Engineer: The target is an XRE family transcriptional regulator: MQKLTKKQKLRKQELKPKTKLRKERKKHELTTVFMADLIGLKDRRQYEQKESGKAPFHDYEISIISNYFHKTESELFF

The starting nanobody, numbered sequentially, is: QVQLQESGGGLVQPGGSLRLSCAASGSTESIRIMGWYRQDPGKGRELVALISRSGAANYAGSVKGRFTISRDNAKNTVYLEMSSLKPEDTAVYYCNALVFNPNSPYEEFWGQGTQVTVSS

In silico complex, binder last:
């Protein structure tokens, strides 16, 4: 595909590394396995893909993480 | 509701060992994370160790290699095996549980605490 569709353009914008989240996770010394269990993922690789920007977080996953760290979605994901 | 009861605290000499237990009762099926925090008088609570439902464990740097967290799913009980204890490990140790509720992101529950004293 030589040109991004509207859907692909929006997905690319959502699929950025979550560096603020990674910083907060490491500040609390949490593993990616722990984070996967926290939001109900079966595999730490699924979490790692989301944190690195290779897959999006679902809205409920964002809410769980934001509440766990007591931080806004903007502070962690945007 | 979840109730947490700690046990196993006490007085021990430096280099000694203790095993803390935290038994969960009530609506335990929704517990996602359990763990231990500790608190000195006049300070905030600090994380010691966490364990997920699948058994994934996380430790504070100050206790890595000396403390081990584990769980017994049949008894809804989490253990903290503490070895090579130091005077700075003296604190009240609190069990903590995070419960996922579909109607809210999570609820947090705490035990009453158990005193660990390490003195020369």
């Amino acid at each position: 595909m030589q040109k991004l569709t509207k859907k692909q353009k929006l997905r690319k914008q959502e699929l950025k590394p979550k560096t603020k989240l990674r910083k907060e996770r490491k500040k609390h010394e949490l593993t990616t396995v722990f984070m996967a269990d926290l939001i109900g993922l079966k595999d730490r690789r699924q979490y790692e893909q989301k944190e690195s920007g290779k897959a999006p977080f679902h809205d409920y996953e964002i809410s769980i993480i934001s509440n766990y760290f007591h931080k806004t979605e903007s502070e962690l994901f945007f | 509701q979840v109730q947490l009861q700690e046990s196993g605290g006490g007085l021990v000499q430096p280099g000694g060992s203790l095993r803390l237990s935290c038994a969960a009762s009530g609506s335990t099926e929704s517990i996602r994370i359990m763990g231990w925090y500790r608190q000195d008088p006049g300070k905030g609570r600090e994380l010691v160790a966490l364990i997920s439902r699948s058994g994934a464990a996380n430790y504070a740097g100050s206790v890595k290699g000396r403390f081990t967290i584990s769980r017994d799913n049949a008894k809804n009980t989490v253990y903290l095996e503490m070895s090579s204890l130091k005077p700075e490990d003296t604190a009240v140790y609190y069990c903590n549980a995070l419960v996922f509720n579909p109607n809210s992101p999570y609820e947090e529950f705490w035990g009453q605490g158990t005193q660990v004293t390490v003195s020369s």

Analyst: All structures and binding outcomes here are computational predictions, and none has been measured.

Engineer: What does the swap S54->H do in the binder's CDR2?

Analyst: The starting design has no reliable placement on the target, so S54 has no known partners. Computed binding stays about level. The histidine version cannot be placed either, and the start remains the current lead.

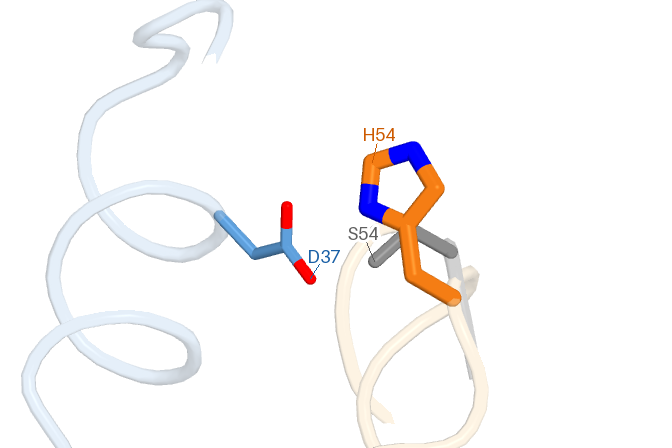
S54->H beside target D37, with the old side chain in gray, the new one in orange and target residues in blue. Here and below, any dashes link polar atoms that lie close in one sampled model; the description keeps to bonds found in a majority of the models.

Engineer: How about I33->V in CDR1 with S52->A in CDR2?

Analyst: Neither original residue has contacts to go by. This design underperforms in silico and is dropped. Both side chains shrink, but the pose is too uncertain to explain the loss.

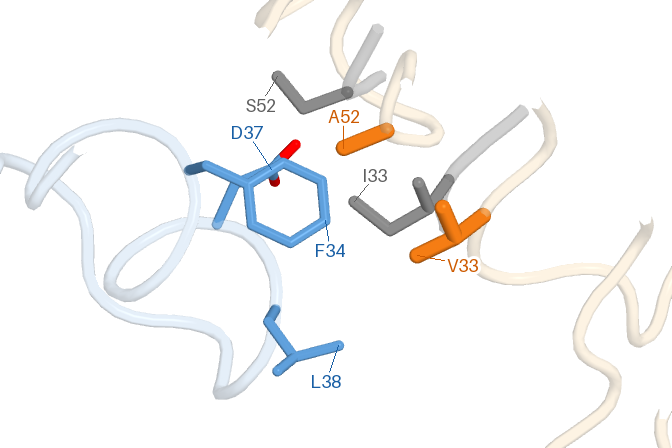
I33->V and S52->A with target F34, D37 and L38.

Engineer: And P105->E with Y106->H, both in CDR3?

Analyst: Their starting partners are also unknown. Computed binding goes down, so both originals stay. Again, there is no dependable pose to supply a reason.

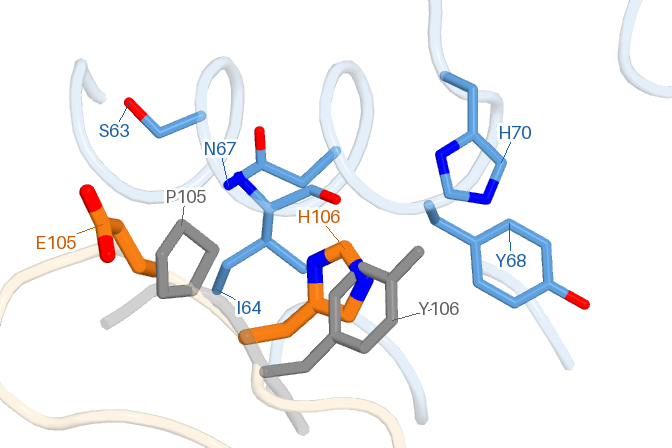
P105->E and Y106->H near target S63, I64, N67 and Y68.

Engineer: What about S52->T together with F100->Y in CDR3?

Analyst: S52 and F100 have no assignable contacts, and the design performs much like the start in silico. It does settle into a pose: T52 rests against target F34 and D37, hydrogen bonding to the latter, while Y100 lies against target Y60 and I64. These contacts bring no clear advantage, so neither swap is kept.

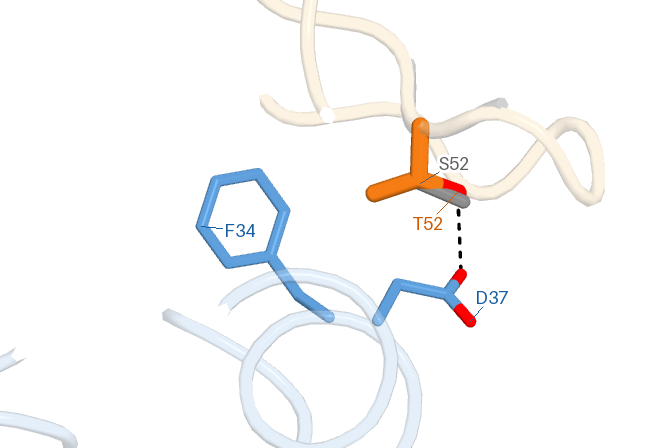
S52->T beside target F34 and D37.

Engineer: What happens with R53->L in CDR2?

Analyst: What R53 touches is unresolved. Trading its charge for a hydrophobic side chain leaves computed binding about the same and the placement uncertain. The start is still the current lead.

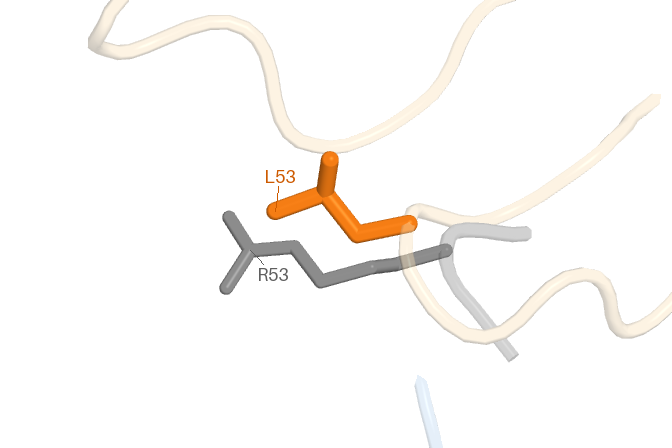
R53->L, with no target residue close enough to draw.

Engineer: And N58->K, further along CDR2?

Analyst: N58 likewise has no defined partner. This design far outperforms the start in silico and becomes the current lead. K58 hydrogen bonds to the backbone of target H28 and leans on target L30. Lysine's length probably lets its amine reach a backbone carbonyl while its carbon chain covers the leucine, helping to fix the binder in place.

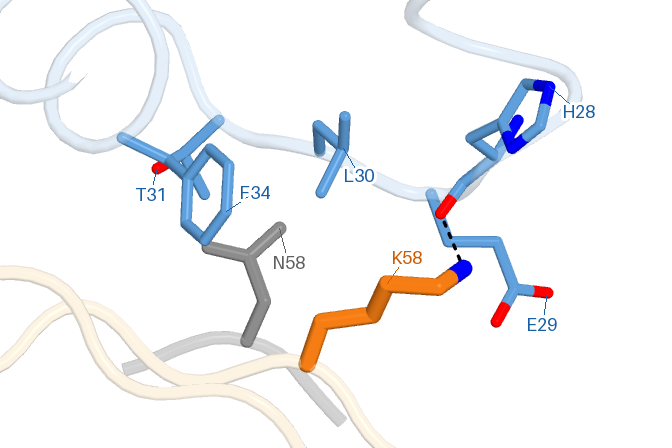
N58->K among target H28, E29, L30, T31 and F34.

Engineer: With K58 in place, what does F100->T do?

Analyst: In the current lead, F100 sits against target Y60 and I64. Computed binding goes up sharply, and the swap is carried forward. T100 still touches target I64 and adds a hydrogen bond to the backbone of target L38, while binder P102 now meets target Y60. A small side chain with a hydroxyl may both satisfy that backbone and give the loop room to settle.

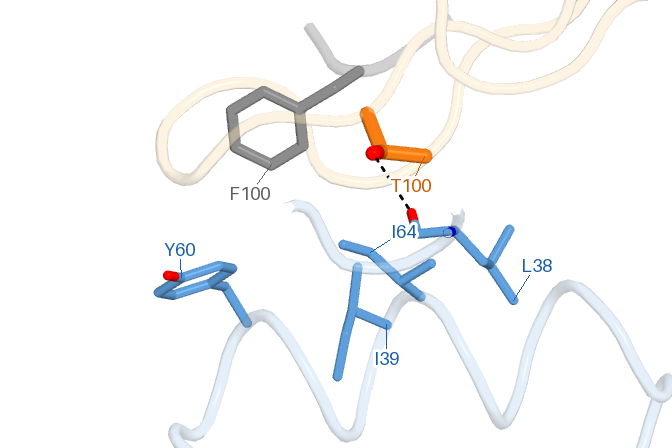
F100->T with target L38, I39, Y60 and I64.

Engineer: How do R53->K and A56->L fare together in CDR2?

Analyst: R53 only grazes target D37, while A56 nestles against target V33 and F34. The design is expected to be a much weaker binder and is set aside. K53 has no consistent partner, L56 keeps alanine's neighbors, and binder S54 loses its backbone hydrogen bond to target D37. Leucine's bulk may push the loop away, though the two swaps cannot be separated.

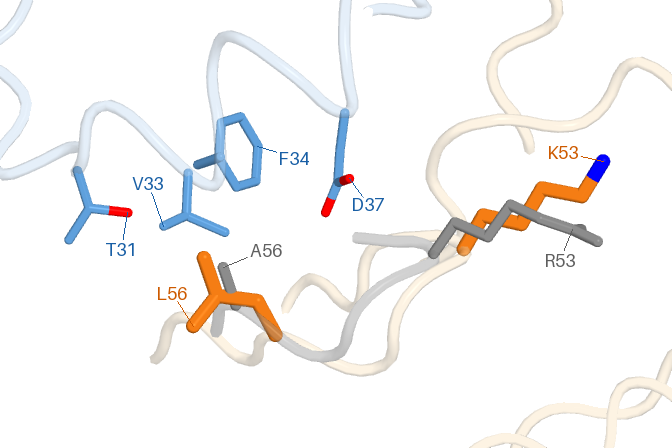
R53->K and A56->L near target T31, V33, F34 and D37.

Engineer: What about P105->G?

Analyst: P105 rests on target S63. Computed binding hardly moves, so the current lead stands. G105 just brushes target I64, which suggests that neither proline's rigidity nor its contact is essential.

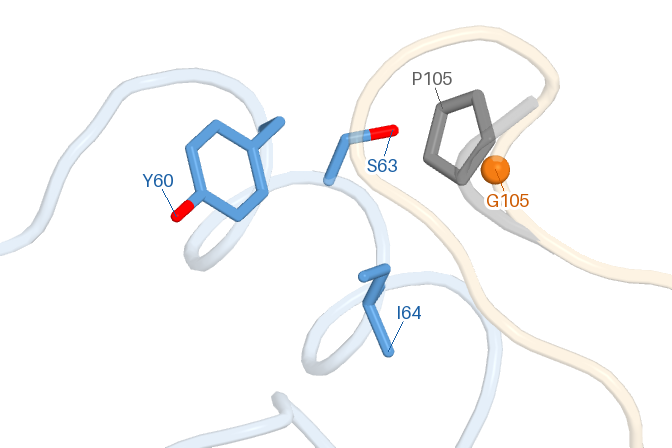
P105->G with target Y60, S63 and I64.

Engineer: Suppose S52->D is paired with T100->K?

Analyst: S52 touches target F34 and D37 and hydrogen bonds to that aspartate. T100 bonds to the target's L38 backbone and touches its I64. Computed binding falls steeply, and the pair is discarded. The binder can no longer be placed reliably. D52 could repel target D37, and K100 may be too long for threonine's site, so either or both could be responsible.

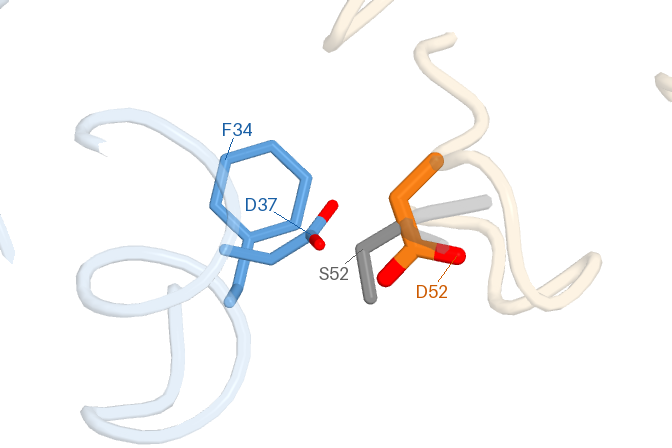
S52->D beside target F34 and D37.

Engineer: And T100->M by itself?

Analyst: T100 starts with the same links to target L38 and I64. The design underperforms by a wide margin in silico, so threonine stays. M100 still reaches target I64, but the hydrogen bond disappears and binder P102 parts from target Y60. As with phenylalanine, a larger nonpolar side chain seems a poor substitute for a compact hydrogen bond donor.

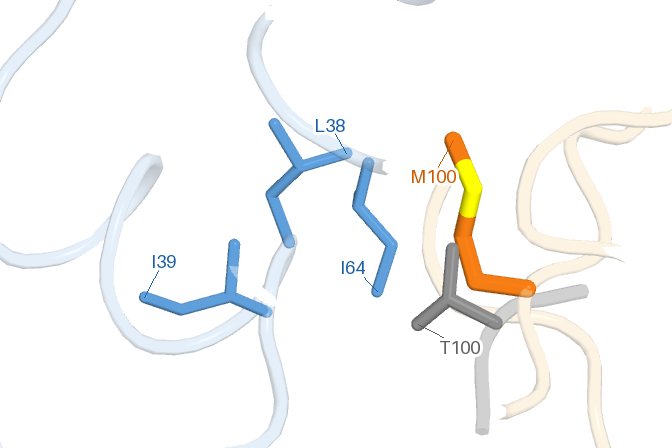
T100->M with target L38, I39 and I64.

Engineer: What does L98->Y do in CDR3?

Analyst: L98 lies against target Y68. Computed binding drops a long way, and the swap is rejected. Y98 touches both target L38 and Y68, but binder P105 loses target S63 and binder Y106 loses target Y68. The ring probably takes up room that the rest of CDR3 needs.

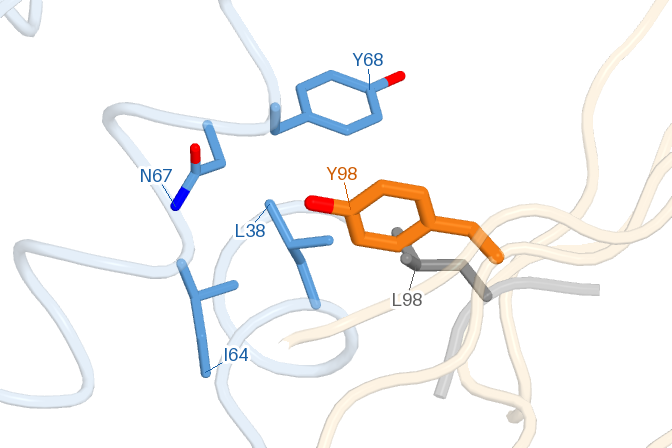
L98->Y among target L38, I64, N67 and Y68.

Engineer: How about S54->H combined with L98->I?

Analyst: S54 hydrogen bonds to target D37, including through the backbone, and L98 contacts target Y68. This design is expected to be a stronger binder and becomes the current lead. H54 retains the bonding and also presses against target D37, I98 holds on to target Y68, and binder L50 now reaches that tyrosine too. A snugger fit around both target residues may explain the gain. S54->H alone made little difference earlier, but that was in the unplaced starting design, so neither swap can take sole credit.

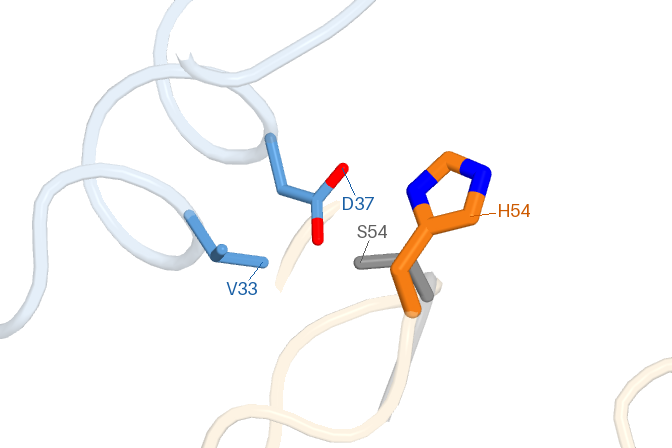
S54->H beside target V33 and D37.

Engineer: From there, what does K58->H do?

Analyst: K58 bonds to the target's H28 backbone and lies along its L30. Computed binding goes down, so lysine is retained. H58 keeps the leucine contact without the hydrogen bond, and binder L50 slips off target Y68. Histidine, like the original asparagine, is probably too short to reach that backbone.

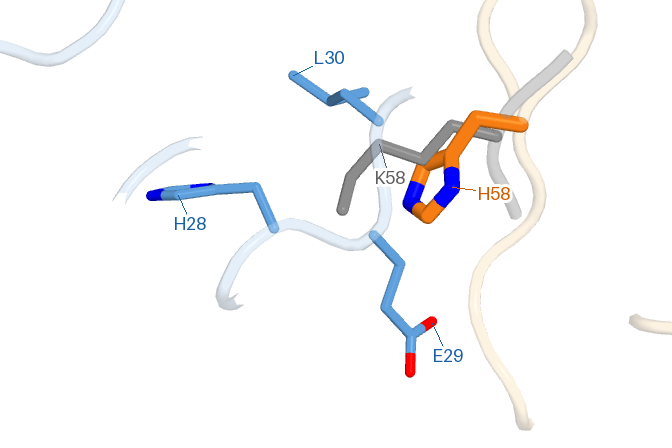
K58->H with target H28, E29 and L30.

Engineer: And I98->F?

Analyst: I98 sits against target Y68. This design heavily underperforms the current lead in silico and is not kept. F98 spreads across target L38, I64 and Y68, but binder T100 loses its hydrogen bond, and binder L50 and P102 lose target Y68 and Y60, respectively. Like tyrosine, this ring appears to gain contacts by displacing its neighbors.

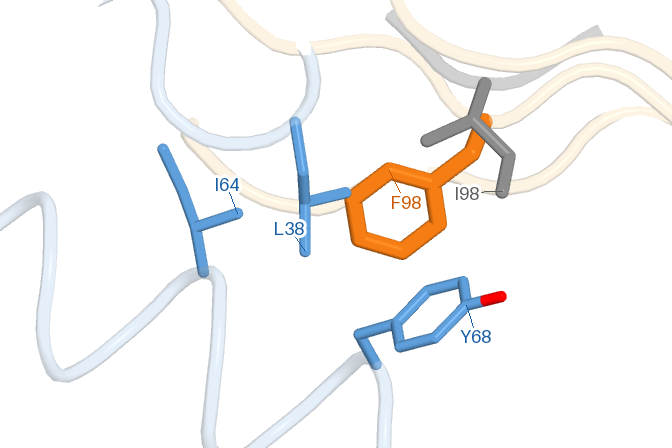
I98->F among target L38, I64 and Y68.

Engineer: What comes of P105->L?

Analyst: P105 still contacts target S63. Computed binding is essentially unchanged, and proline stays. L105 meets target Y60 and binder R32 picks up target D37, while binder L50 loses target Y68 and binder Y106 loses target I64. The gains and losses plausibly cancel.

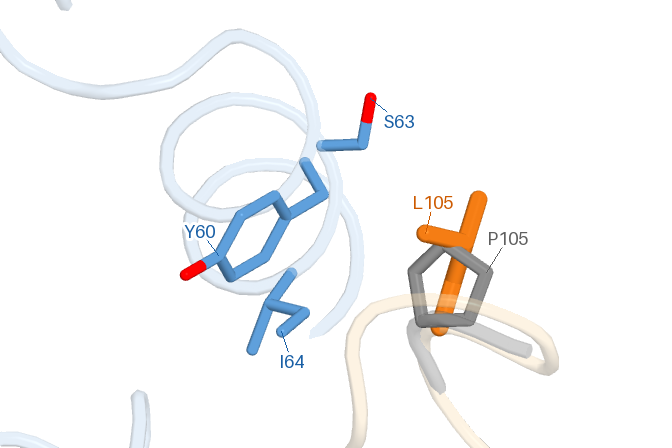
P105->L near target Y60, S63 and I64.

Engineer: What about I33->P with R53->H?

Analyst: I33 covers target F34 and L38, while R53 only skims target D37. A far weaker binder is expected, so the current lead holds. P33 keeps both partners, H53 makes a backbone hydrogen bond to target D37, and binder K58 gains target E29. However, binder R32, L50 and S52 lose target L38, Y68 and F34, respectively. Proline may distort CDR1 and shift its neighbors, but its effect is not isolated from histidine's.

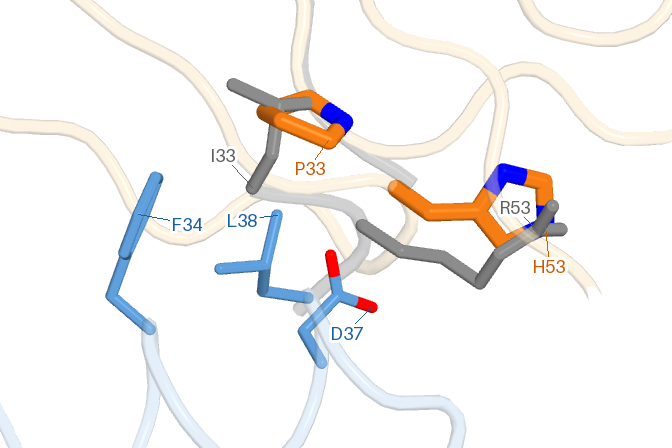
I33->P and R53->H with target F34, D37 and L38.

Engineer: Which design is best overall?

Analyst: The one carrying S54->H, N58->K, L98->I and F100->T. It far outperforms the start in silico, and its interface is predicted with confidence.

Its sequence is: QVQLQESGGGLVQPGGSLRLSCAASGSTESIRIMGWYRQDPGKGRELVALISRHGAAKYAGSVKGRFTISRDNAKNTVYLEMSSLKPEDTAVYYCNAIVTNPNSPYEEFWGQGTQVTVSS

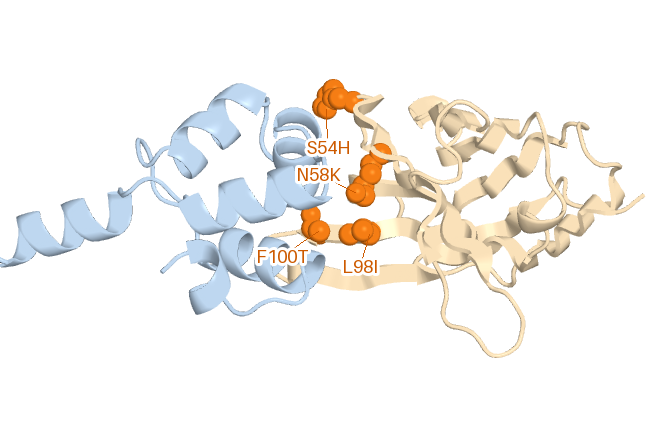
The whole final complex, with the target in pale blue, the binder in pale orange and side chains that differ from the start as orange spheres.

Engineer: So what does this target want from a binder?

Analyst: The predictions favor close coverage of the target's hydrophobic F34, L38, I64 and Y68, secured by hydrogen bonds. The largest computed gains come from binder side chains that reach the target's backbone: a long lysine at 58 for target H28, and a compact threonine at 100 for target L38.

Around target D37, they favor hydrogen bonding partners such as binder S52 and H54, with a small A56 beside target V33 and F34. Aliphatic side chains suit binder positions 33, 50 and 98, which together cover target F34, L38 and Y68. Binder P102 meets target Y60, and binder Y106 spans target I64, N67 and Y68. The binder's framework K64 forms a salt bridge with target E29, though no swap tests it. Binder position 105 tolerates glycine or leucine.

In the binder, the predictions disfavor aromatic rings at 98, large nonpolar side chains at 100 and shorter ones at 58. Aspartate at 52, lysine at 100, leucine at 56 and proline at 33 are also suspect, although each appears only alongside another swap. Extra contacts at one position seem to be worth little when they cost neighboring residues theirs.